# A minibinder at the surface of acyl-CoA thioester hydrolase

Target, acyl-CoA thioester hydrolase (possibly one domain): MPTVLDTRIQNRFRVQPNHANNNATLHGGTLMKWLDEVGAMSAMRFAGETCVTARVNELDFERPIRIGDTALVEAYVYDSGRTSVHVALRAWREEPRSGETERTTASSFTFVAIDEDNTPVPVPELSAETEEGEQLRERALAADY

Starting minibinder, 86 residues: HPDELTPAQEEYLRSESQRRRDDLAEQLNDAQQMAFAIRESGGGTEEERRAYREAMAQFFKDYNATPEFIFEARERFIASAKRKAQ

Structure prediction before any mutation:
């Protein structure tokens, strides 16, 4: 039975000029693409199946990420239905020399596990297993990122 | 096989799904700038906050409808194949 922590994926992306708007901040659409990619990795790690994005539940742009920052994106599975996988997503801006981070983005996506015929398939039951995993799950269920 | 999509139909649906999502992602750049401007102004005006909420609501509506559109197109392809097979 996969645990919340087993599903946690972190990726880092350097924000370069081609990712940014005229204000030298990361495009919202590019950030959305990175959230979707990392979220899918988490969902697939949980399900053991191909997962497709079914729904964006929340997306909060709290702070900009600028050219030269690192975007740190974290995803984890916090809930599941019969064929659905619910993924919490957060992003930080990370200063690349010091490693200091500040949260910039909170989101939640729903994925559906599918087979080779694009038919929804059952997913495993989710377990927390640890206090850290339980706290992550509780934060996501409360919609309190 | 009348219950399966052809490779060309599969490629069409995959490409259309991606195209729609890419177009919607571009719309987020404007909404993102609204959010930052509201924060910079200490909460913004009620009109600015309403415009932001409406932009995000429309994005969620359009983005979340993409799977339903693809499902309906798939069903139309399958129904057409079944009629031709009869």
């Amino acid at each position: 039975m996969p645990t919340v922590l087993d599903t946690r994926i972190q990726n880092r992306f350097r924000v370069q000029p081609n990712h940014a708007n005229n204000n030298a901040t990361l495009h919202g659409g590019t950030l959305m693409k990175w959230l979707d990619e990392v979220g899918a990795m988490s969902a697939m790690r949980f399900a053991g199946e191909t997962c497709v994005t079914a729904r964006v539940n929340e997306l909060d742009f709290e702070r900009p990420i600028r050219i030269g920052d690192t975007a740190l994106v974290e995803a984890y599975v916090y809930d599941s239905g019969r064929t659905s996988v619910h993924v919490a997503l957060r992003a930080w801006r990370e200063e690349p020399r010091s490693g200091e981070t500040e949260r910039t983005t909170a989101s939640s996506f729903t994925f559906v596990a599918i087979d080779e015929d694009n038919t929804p398939v059952p997913v495993p039951e989710l377990s927390a297993e640890t206090e850290e995993g339980e706290q992550l799950r509780e934060r996501a269920l409360a919609a309190d990122y | 096989h009348p219950d399966e999509l052809t490779p060309a139909q599969e490629e069409y649906l995959r490409s259309e799904s991606q195209r729609r999502r890419d177009d919607l992602a571009e719309q987020l750049n404007d909404a993102q700038q609204m959010a930052f401007a509201i924060r910079e102004s200490g909460g913004g005006t009620e009109e600015e906050r309403r415009a932001y909420r409406e932009a995000m609501a429309q994005f969620f509506k359009d983005y979340n409808a993409t799977p339903e559109f693809i499902f309906e197109a798939r069903e139309r392809f399958i129904a057409s194949a079944k009629r031709k097979a009869q």

The site includes a target helix bearing Gly28, Gly29 and Met32, a stretch of strand from Val52 to Phe61, and neighbouring loops. The binder meets it with two helices. All structures and outcomes here are computed predictions, not laboratory measurements. Each step edits the best design so far and is compared with it.

## The target's helix and strand

Q: Binder Ala25 rests on target Gly29, Asn29 touches His27 and hydrogen-bonds to the Gly28 backbone, and Asn64 touches Arg55 and hydrogen-bonds to the Val56 backbone. Does a variant with A25N, N29Q and N64D bind more or less avidly?

A: Far less avidly, by prediction, so the starting design stays. The variant cannot be placed reliably on the target, which leaves its contacts unknown and no single edit to blame.

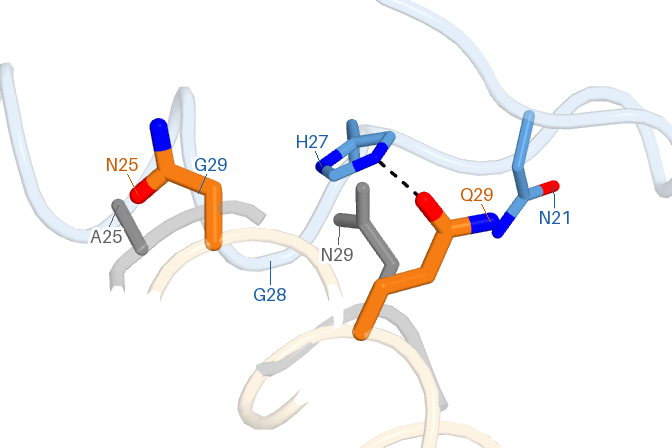
N29Q and A25N near target Asn21, His27, Gly28 and Gly29, with old side chains gray, new ones orange and target residues blue. Here and below, any dashes link polar atoms that lie close in one sampled model; some don't hold up in repeat predictions, and the text doesn't count them.

Q: Binder Ala25 touches target Gly29, Phe36 lies against Phe61, Arg63 and Pro64, and Tyr63 meets Met32 and Val56. True or false: A25M, F36V and Y63R together cost some binding.

A: True, predicted binding drops, and the edits are discarded. Met25 still touches target Gly29, but Val36 only grazes Pro64 and the new arginine keeps just Val56. Lost aromatic packing is a plausible cause, though the edits are not separated.

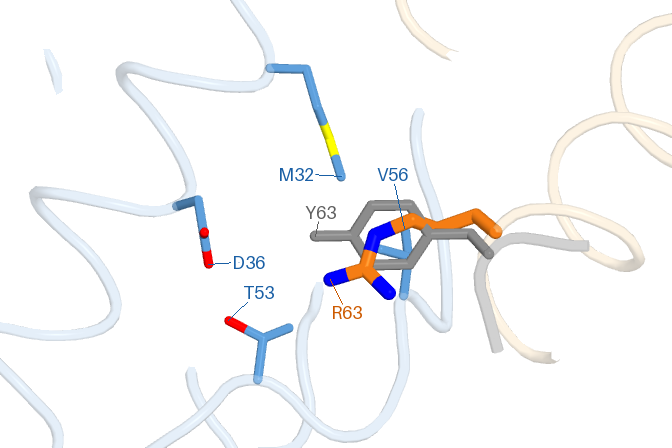
Y63R beside target Met32, Asp36, Thr53 and Val56.

Q: Binder Asn64, on helix 2, leans on target Arg55 and hydrogen-bonds to the Val56 backbone. How does N64S alter recognition of the target?

A: Modelled recognition is essentially unchanged, and Asn64 stays. The shorter serine makes no lasting contact, suggesting that this hydrogen bond is dispensable. Elsewhere, binder Asn29 gains contact with target Asn21, while Gln32 loses its bond to the target's Leu26 backbone.

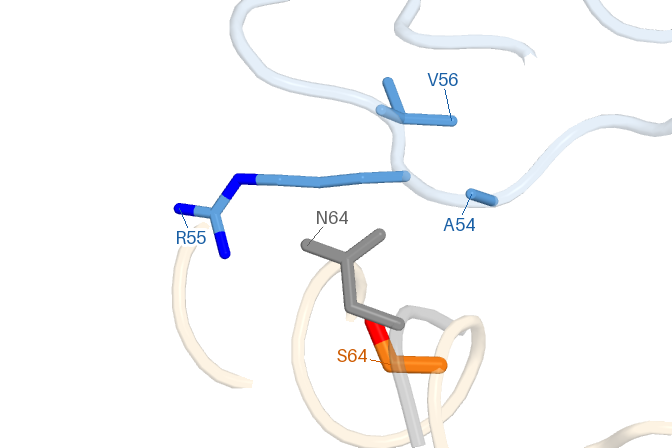
N64S beside target Ala54, Arg55 and Val56.

Q: Binder Glu75, farther along helix 2, has no stable contact with the target. Would the binder bind better or worse after E75K?

A: Better, the prediction says, and E75K is carried forward. Lys75 has no stable contact either, and the shifts at binder Asn29 and Gln32 repeat those of the neutral N64S. The contacts do not explain the gain, though reversing the charge might help at longer range.

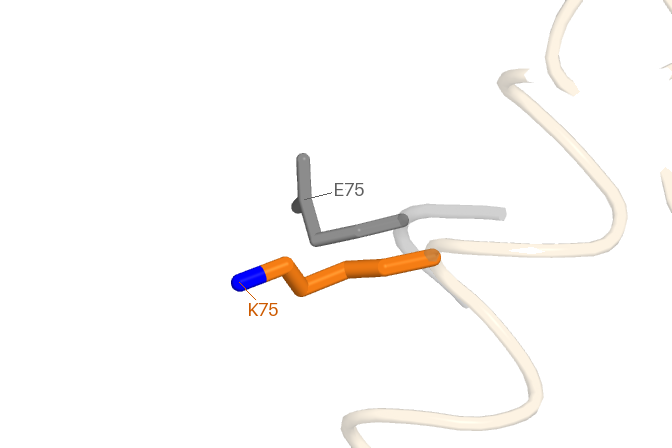
E75K, with no target residue near enough to be drawn.

Q: Binder Pro67, in helix 2, just brushes target Thr53. If the P67F variant were made, would it lose grip?

A: No, its grip is expected to tighten, and P67F is kept. Phe67 settles against target Thr53 and Ala54. Binder Phe71 now meets target Asn118 and Pro120, and its backbone hydrogen-bonds to Asn118. The new ring probably covers the strand better, and removing proline may also steady the helix.

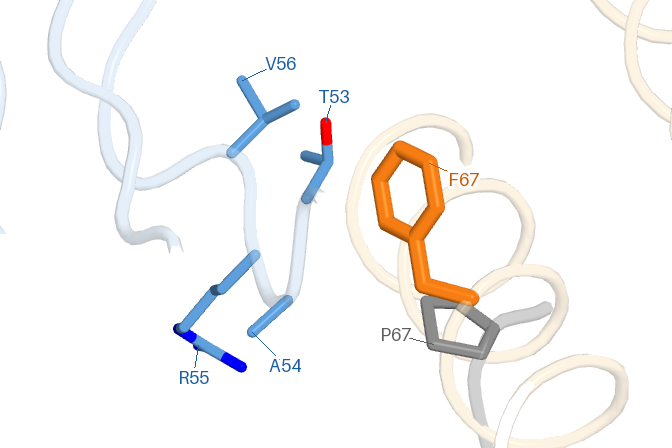
P67F beside target Thr53, Ala54, Arg55 and Val56.

## Around target Phe61 and the flanking loops

Q: Binder Met56, in helix 2, sits against target Leu59 and Phe61. How does the M56F variant compare in affinity with the best design so far?

A: Its predicted affinity falls short, so Met56 stays. Phe56 touches the same residues, leaving no obvious explanation in the contacts. Flexible methionine may fit this hydrophobic patch more comfortably than a rigid ring.

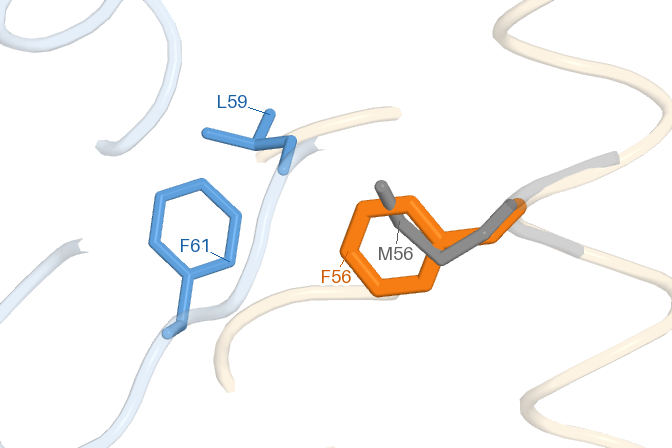
M56F beside target Leu59 and Phe61.

Q: Binder Gln32, in helix 1, hydrogen-bonds to the target's Gly28 backbone and touches Phe61. Does the Q32M variant bind less or more avidly?

A: About equally avidly in the model, and Gln32 remains. The methionine lies against target Gly28 and Phe61, so nonpolar packing may compensate for the missing hydrogen bond. Binder Arg39 also moves its hydrogen bond from the backbone of target Glu62 to that of Phe61.

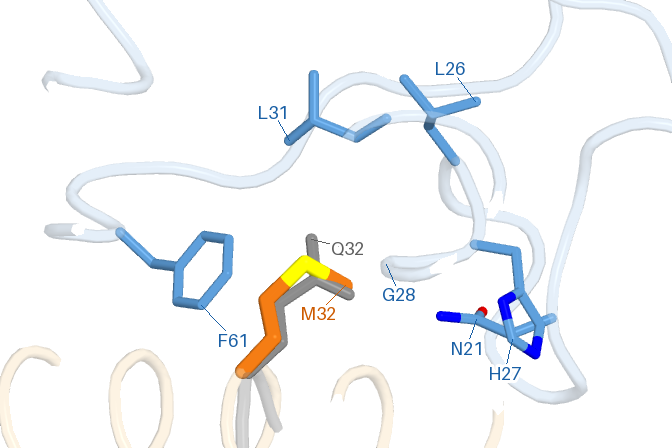
Q32M among target Asn21, Leu26, His27, Gly28, Leu31 and Phe61.

Q: Binder Lys75 now lightly touches target Asn118. True or false: K75R costs the binder some binding.

A: False; computed binding is about the same, and Lys75 stays. Arg75 also only skims Asn118, while binder Phe67 adds contact with target Arg55. Either positive side chain seems acceptable at this edge.

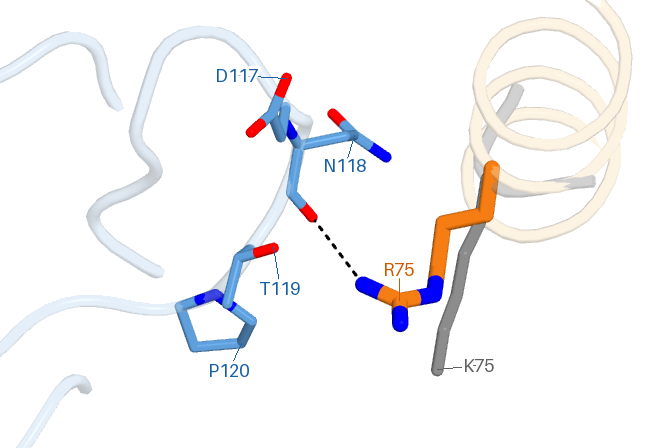
K75R near target Asp117, Asn118, Thr119 and Pro120.

## Around target Gly28, Met32 and Thr53

Q: Binder Asn29 touches target Asn21 and His27 and hydrogen-bonds to Asn21 and the Gly28 backbone. Gln32 bonds to that backbone too and touches target Phe61, while Phe67 covers target Thr53 and Ala54. How do N29T, Q32I and F67Y alter recognition?

A: Predicted recognition worsens greatly, and none is kept. Thr29 hardly reaches its partners, Ile32 retains only Phe61, and Tyr67 only Thr53. Binder Glu26 also loses a hydrogen bond to target His27. Short, branched side chains may dismantle the polar network and suit a helix poorly, but each edit's share is unknown.

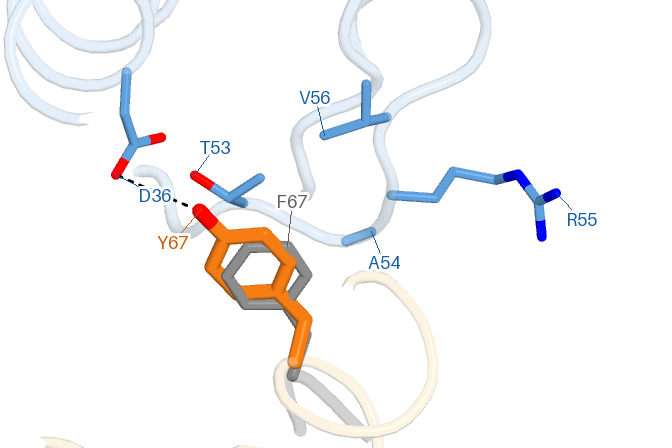
F67Y beside target Asp36, Thr53, Ala54, Arg55 and Val56.

Q: Binder Ala25, in helix 1, makes glancing contact with target His27 and Gly29. Would binding be better or worse after A25Y?

A: Neither; it is predicted to be similar, and Ala25 stays. Tyr25 lies against target Gly29 and Met32. There appears to be room for a ring, but little reward for filling it.

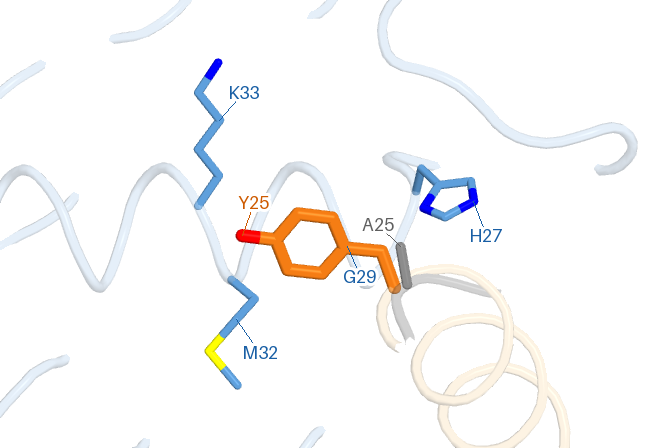
A25Y beside target His27, Gly29, Met32 and Lys33.

Q: On binder helix 1, Leu28 contacts target Gly28, Met32, Leu59 and Phe61, while Ala31 has no regular partner. On helix 2, Tyr63 meets target Met32 and Val56. Would L28A, A31V and Y63F loosen the grip?

A: No, the modelled grip tightens, and all three are carried forward. Ala28 and Val31 touch the target only faintly, but Phe63 nestles against target Met32, Thr53, Arg55, Val56 and Phe109. Binder Gln32 regains its bond to the target's Leu26 backbone, though Met56, Phe67 and Phe71 lose some packing. Shedding the hydroxyl may let the ring sit deeper, but this step alone cannot assign credit.

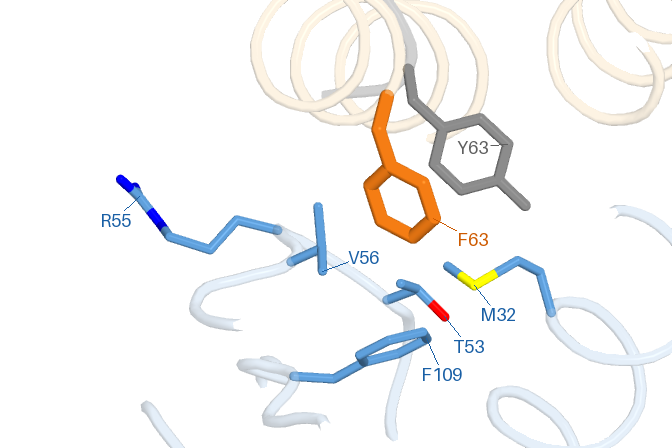
Y63F among target Met32, Thr53, Arg55, Val56 and Phe109.

Q: Binder Phe63 occupies that patch, from target Met32 to Phe109. How does the F63Y variant, which restores only the hydroxyl, compare in affinity with the best design so far?

A: It falls short in computed affinity, so Phe63 stays. Tyr63 keeps target Met32 and Val56 but loses Thr53, Arg55 and Phe109. This isolates a preference for phenylalanine alongside Ala28 and Val31, probably because the hydroxyl is awkward to bury.

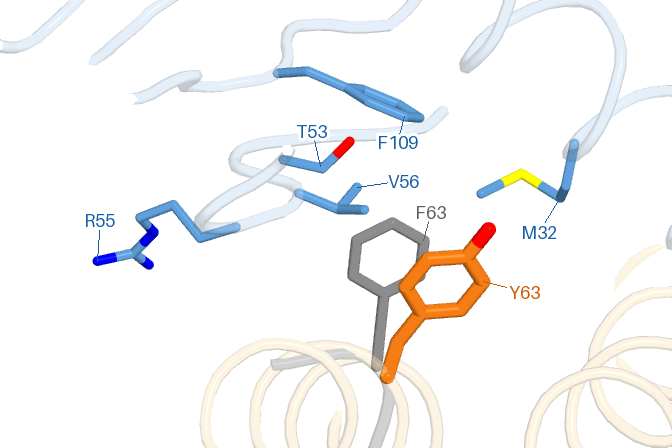
F63Y among target Met32, Thr53, Arg55, Val56 and Phe109.

## The target's Asn118 loop and the surface facing helix 1

Q: Binder Phe71, in helix 2, rests on target Val52 and Asn118, with its backbone hydrogen-bonded to Asn118. Does the F71Q variant bind more or less avidly?

A: Less avidly, by prediction, and Phe71 is retained. Gln71 scarcely reaches Asn118, the hydrogen bond disappears, and binder Phe67 shifts from target Thr53 to Val52, Ala54 and Val112. The ring at 71 likely helps seat this part of the helix.

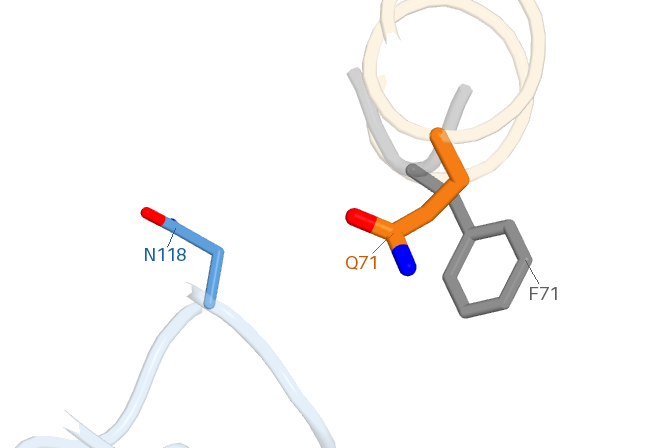
F71Q near target Asn118, with the old binder laid onto the new pose.

Q: Binder Asp30 and Arg83 have no persistent target contacts. Gln32 hydrogen-bonds to the target's Leu26 and Gly28 backbones and touches Gly28 and Phe61. True or false: D30R, Q32M and R83A cost some binding.

A: False; predicted binding is roughly retained, though the edits are not adopted. Arg30 and Ala83 remain unengaged, and the methionine again meets Gly28 and Phe61. Binder Arg39 gains a salt bridge with target Asp60, while Gln33 loses its bond to target Asn23. Gains and losses may cancel.

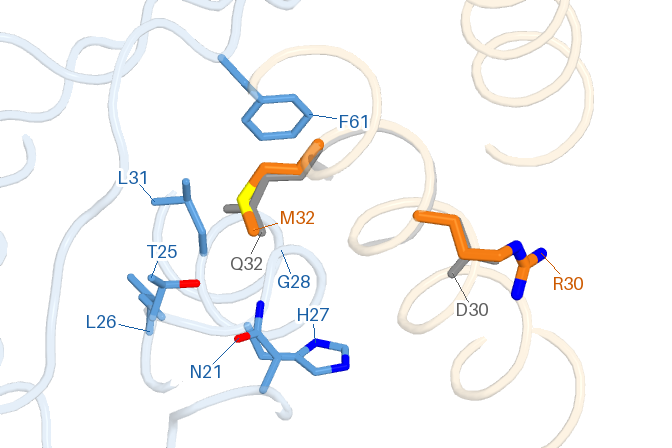
Q32M and D30R with target Asn21, Thr25, Leu26, His27, Gly28, Leu31 and Phe61.

Q: Binder Ala25 still only grazes target His27 and Gly29. How does A25L alter recognition?

A: Computed recognition hardly changes, so Ala25 stays. Leu25 rests on Gly29, and their backbones form a hydrogen bond. As with tyrosine, extra contact here seems to add little.

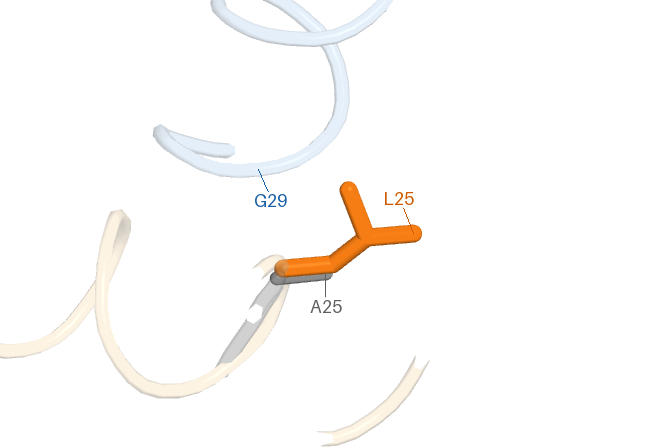
A25L beside target Gly29.

Q: Binder Ala35 brushes target Phe61, and Tyr52 brushes target Leu59. Arg74, in helix 2, lies against target Ile114 and Asn118 and hydrogen-bonds to the latter. Would binding be better or worse after A35L, Y52F and R74Y?

A: Much worse, according to the model, and the edits are dropped. Leu35 presses on Phe61, Phe52 has no lasting contact, and Tyr74 keeps only packing against Asn118. Binder Phe71 also loses its backbone bond to Asn118. Added bulk may shift the binder, but no edit is isolated.

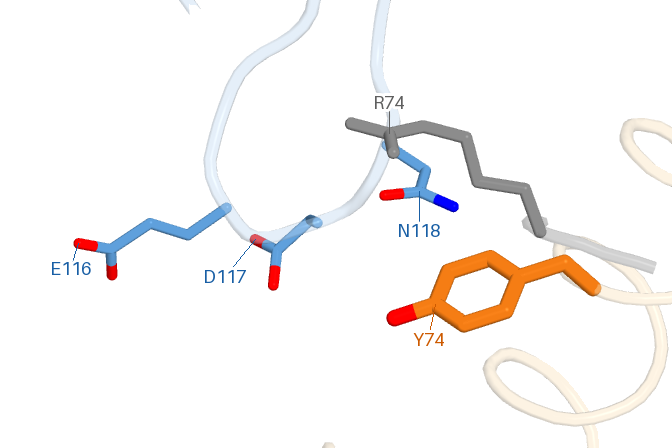
R74Y near target Glu116, Asp117 and Asn118, with the old binder laid onto the new pose.

Q: Binder Arg74 still touches target Ile114 and hydrogen-bonds to Asn118. If the R74E variant were made, would it lose grip?

A: No, its expected grip is about the same, and Arg74 stays. Glu74 merely rests against Asn118, suggesting that arginine's charge and hydrogen bond are dispensable. Their loss alone is therefore unlikely to explain the previous step.

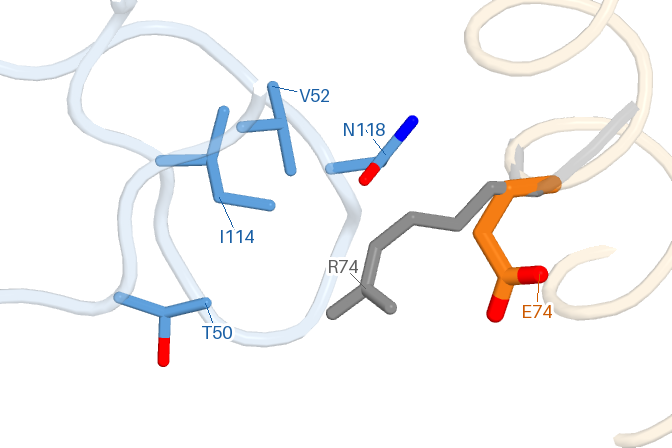
R74E near target Thr50, Val52, Ile114 and Asn118.

## The whole interface

The best design overall carries L28A, A31V, Y63F, P67F and E75K: HPDELTPAQEEYLRSESQRRRDDLAEQANDVQQMAFAIRESGGGTEEERRAYREAMAQFFKDFNATFEFIFEARKRFIASAKRKAQ

It ranks far above the start in predicted binding, and its interface is modelled with confidence.

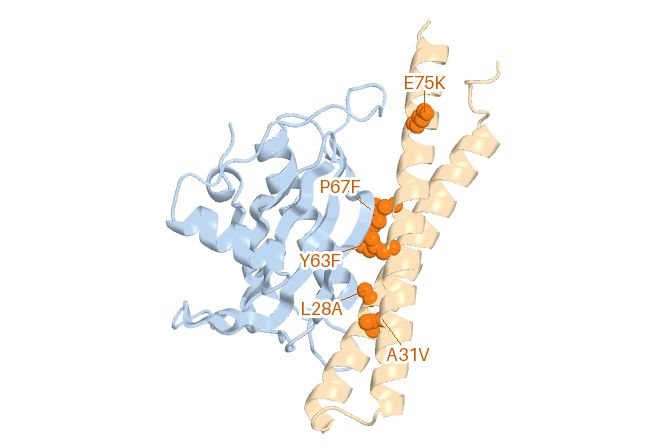
The final complex, with the target pale blue, the binder pale orange and side chains that differ from the start as orange spheres.

The predictions favor phenylalanines along binder helix 2: Phe63 in the patch around target Met32, Val56 and Phe109, Phe67 over Thr53, and Phe71 against Val52 and Asn118. Single edits support each. They also favor methionine over phenylalanine at binder position 56, and lysine over glutamate at 75, where arginine does about as well. Binder Phe59 and Phe60 add packing but are untested.

On helix 1, the favored design has polar Asn29 and Gln32 bonding to the target backbone around Gly28, and Phe36 covering target Phe61 through Pro64. Support for Asn29, Phe36, Ala28 and Val31 comes only from combined edits, and methionine can replace Gln32. Tyrosine or leucine at 25, serine at 64 and glutamate at 74 make little predicted difference.

The predictions argue against a hydroxyl on the ring at binder position 63, proline at 67 and glutamine at 71. The largest predicted losses come from combinations that alter Asn29 along with other interface residues, or that change positions 35, 52 and 74 together.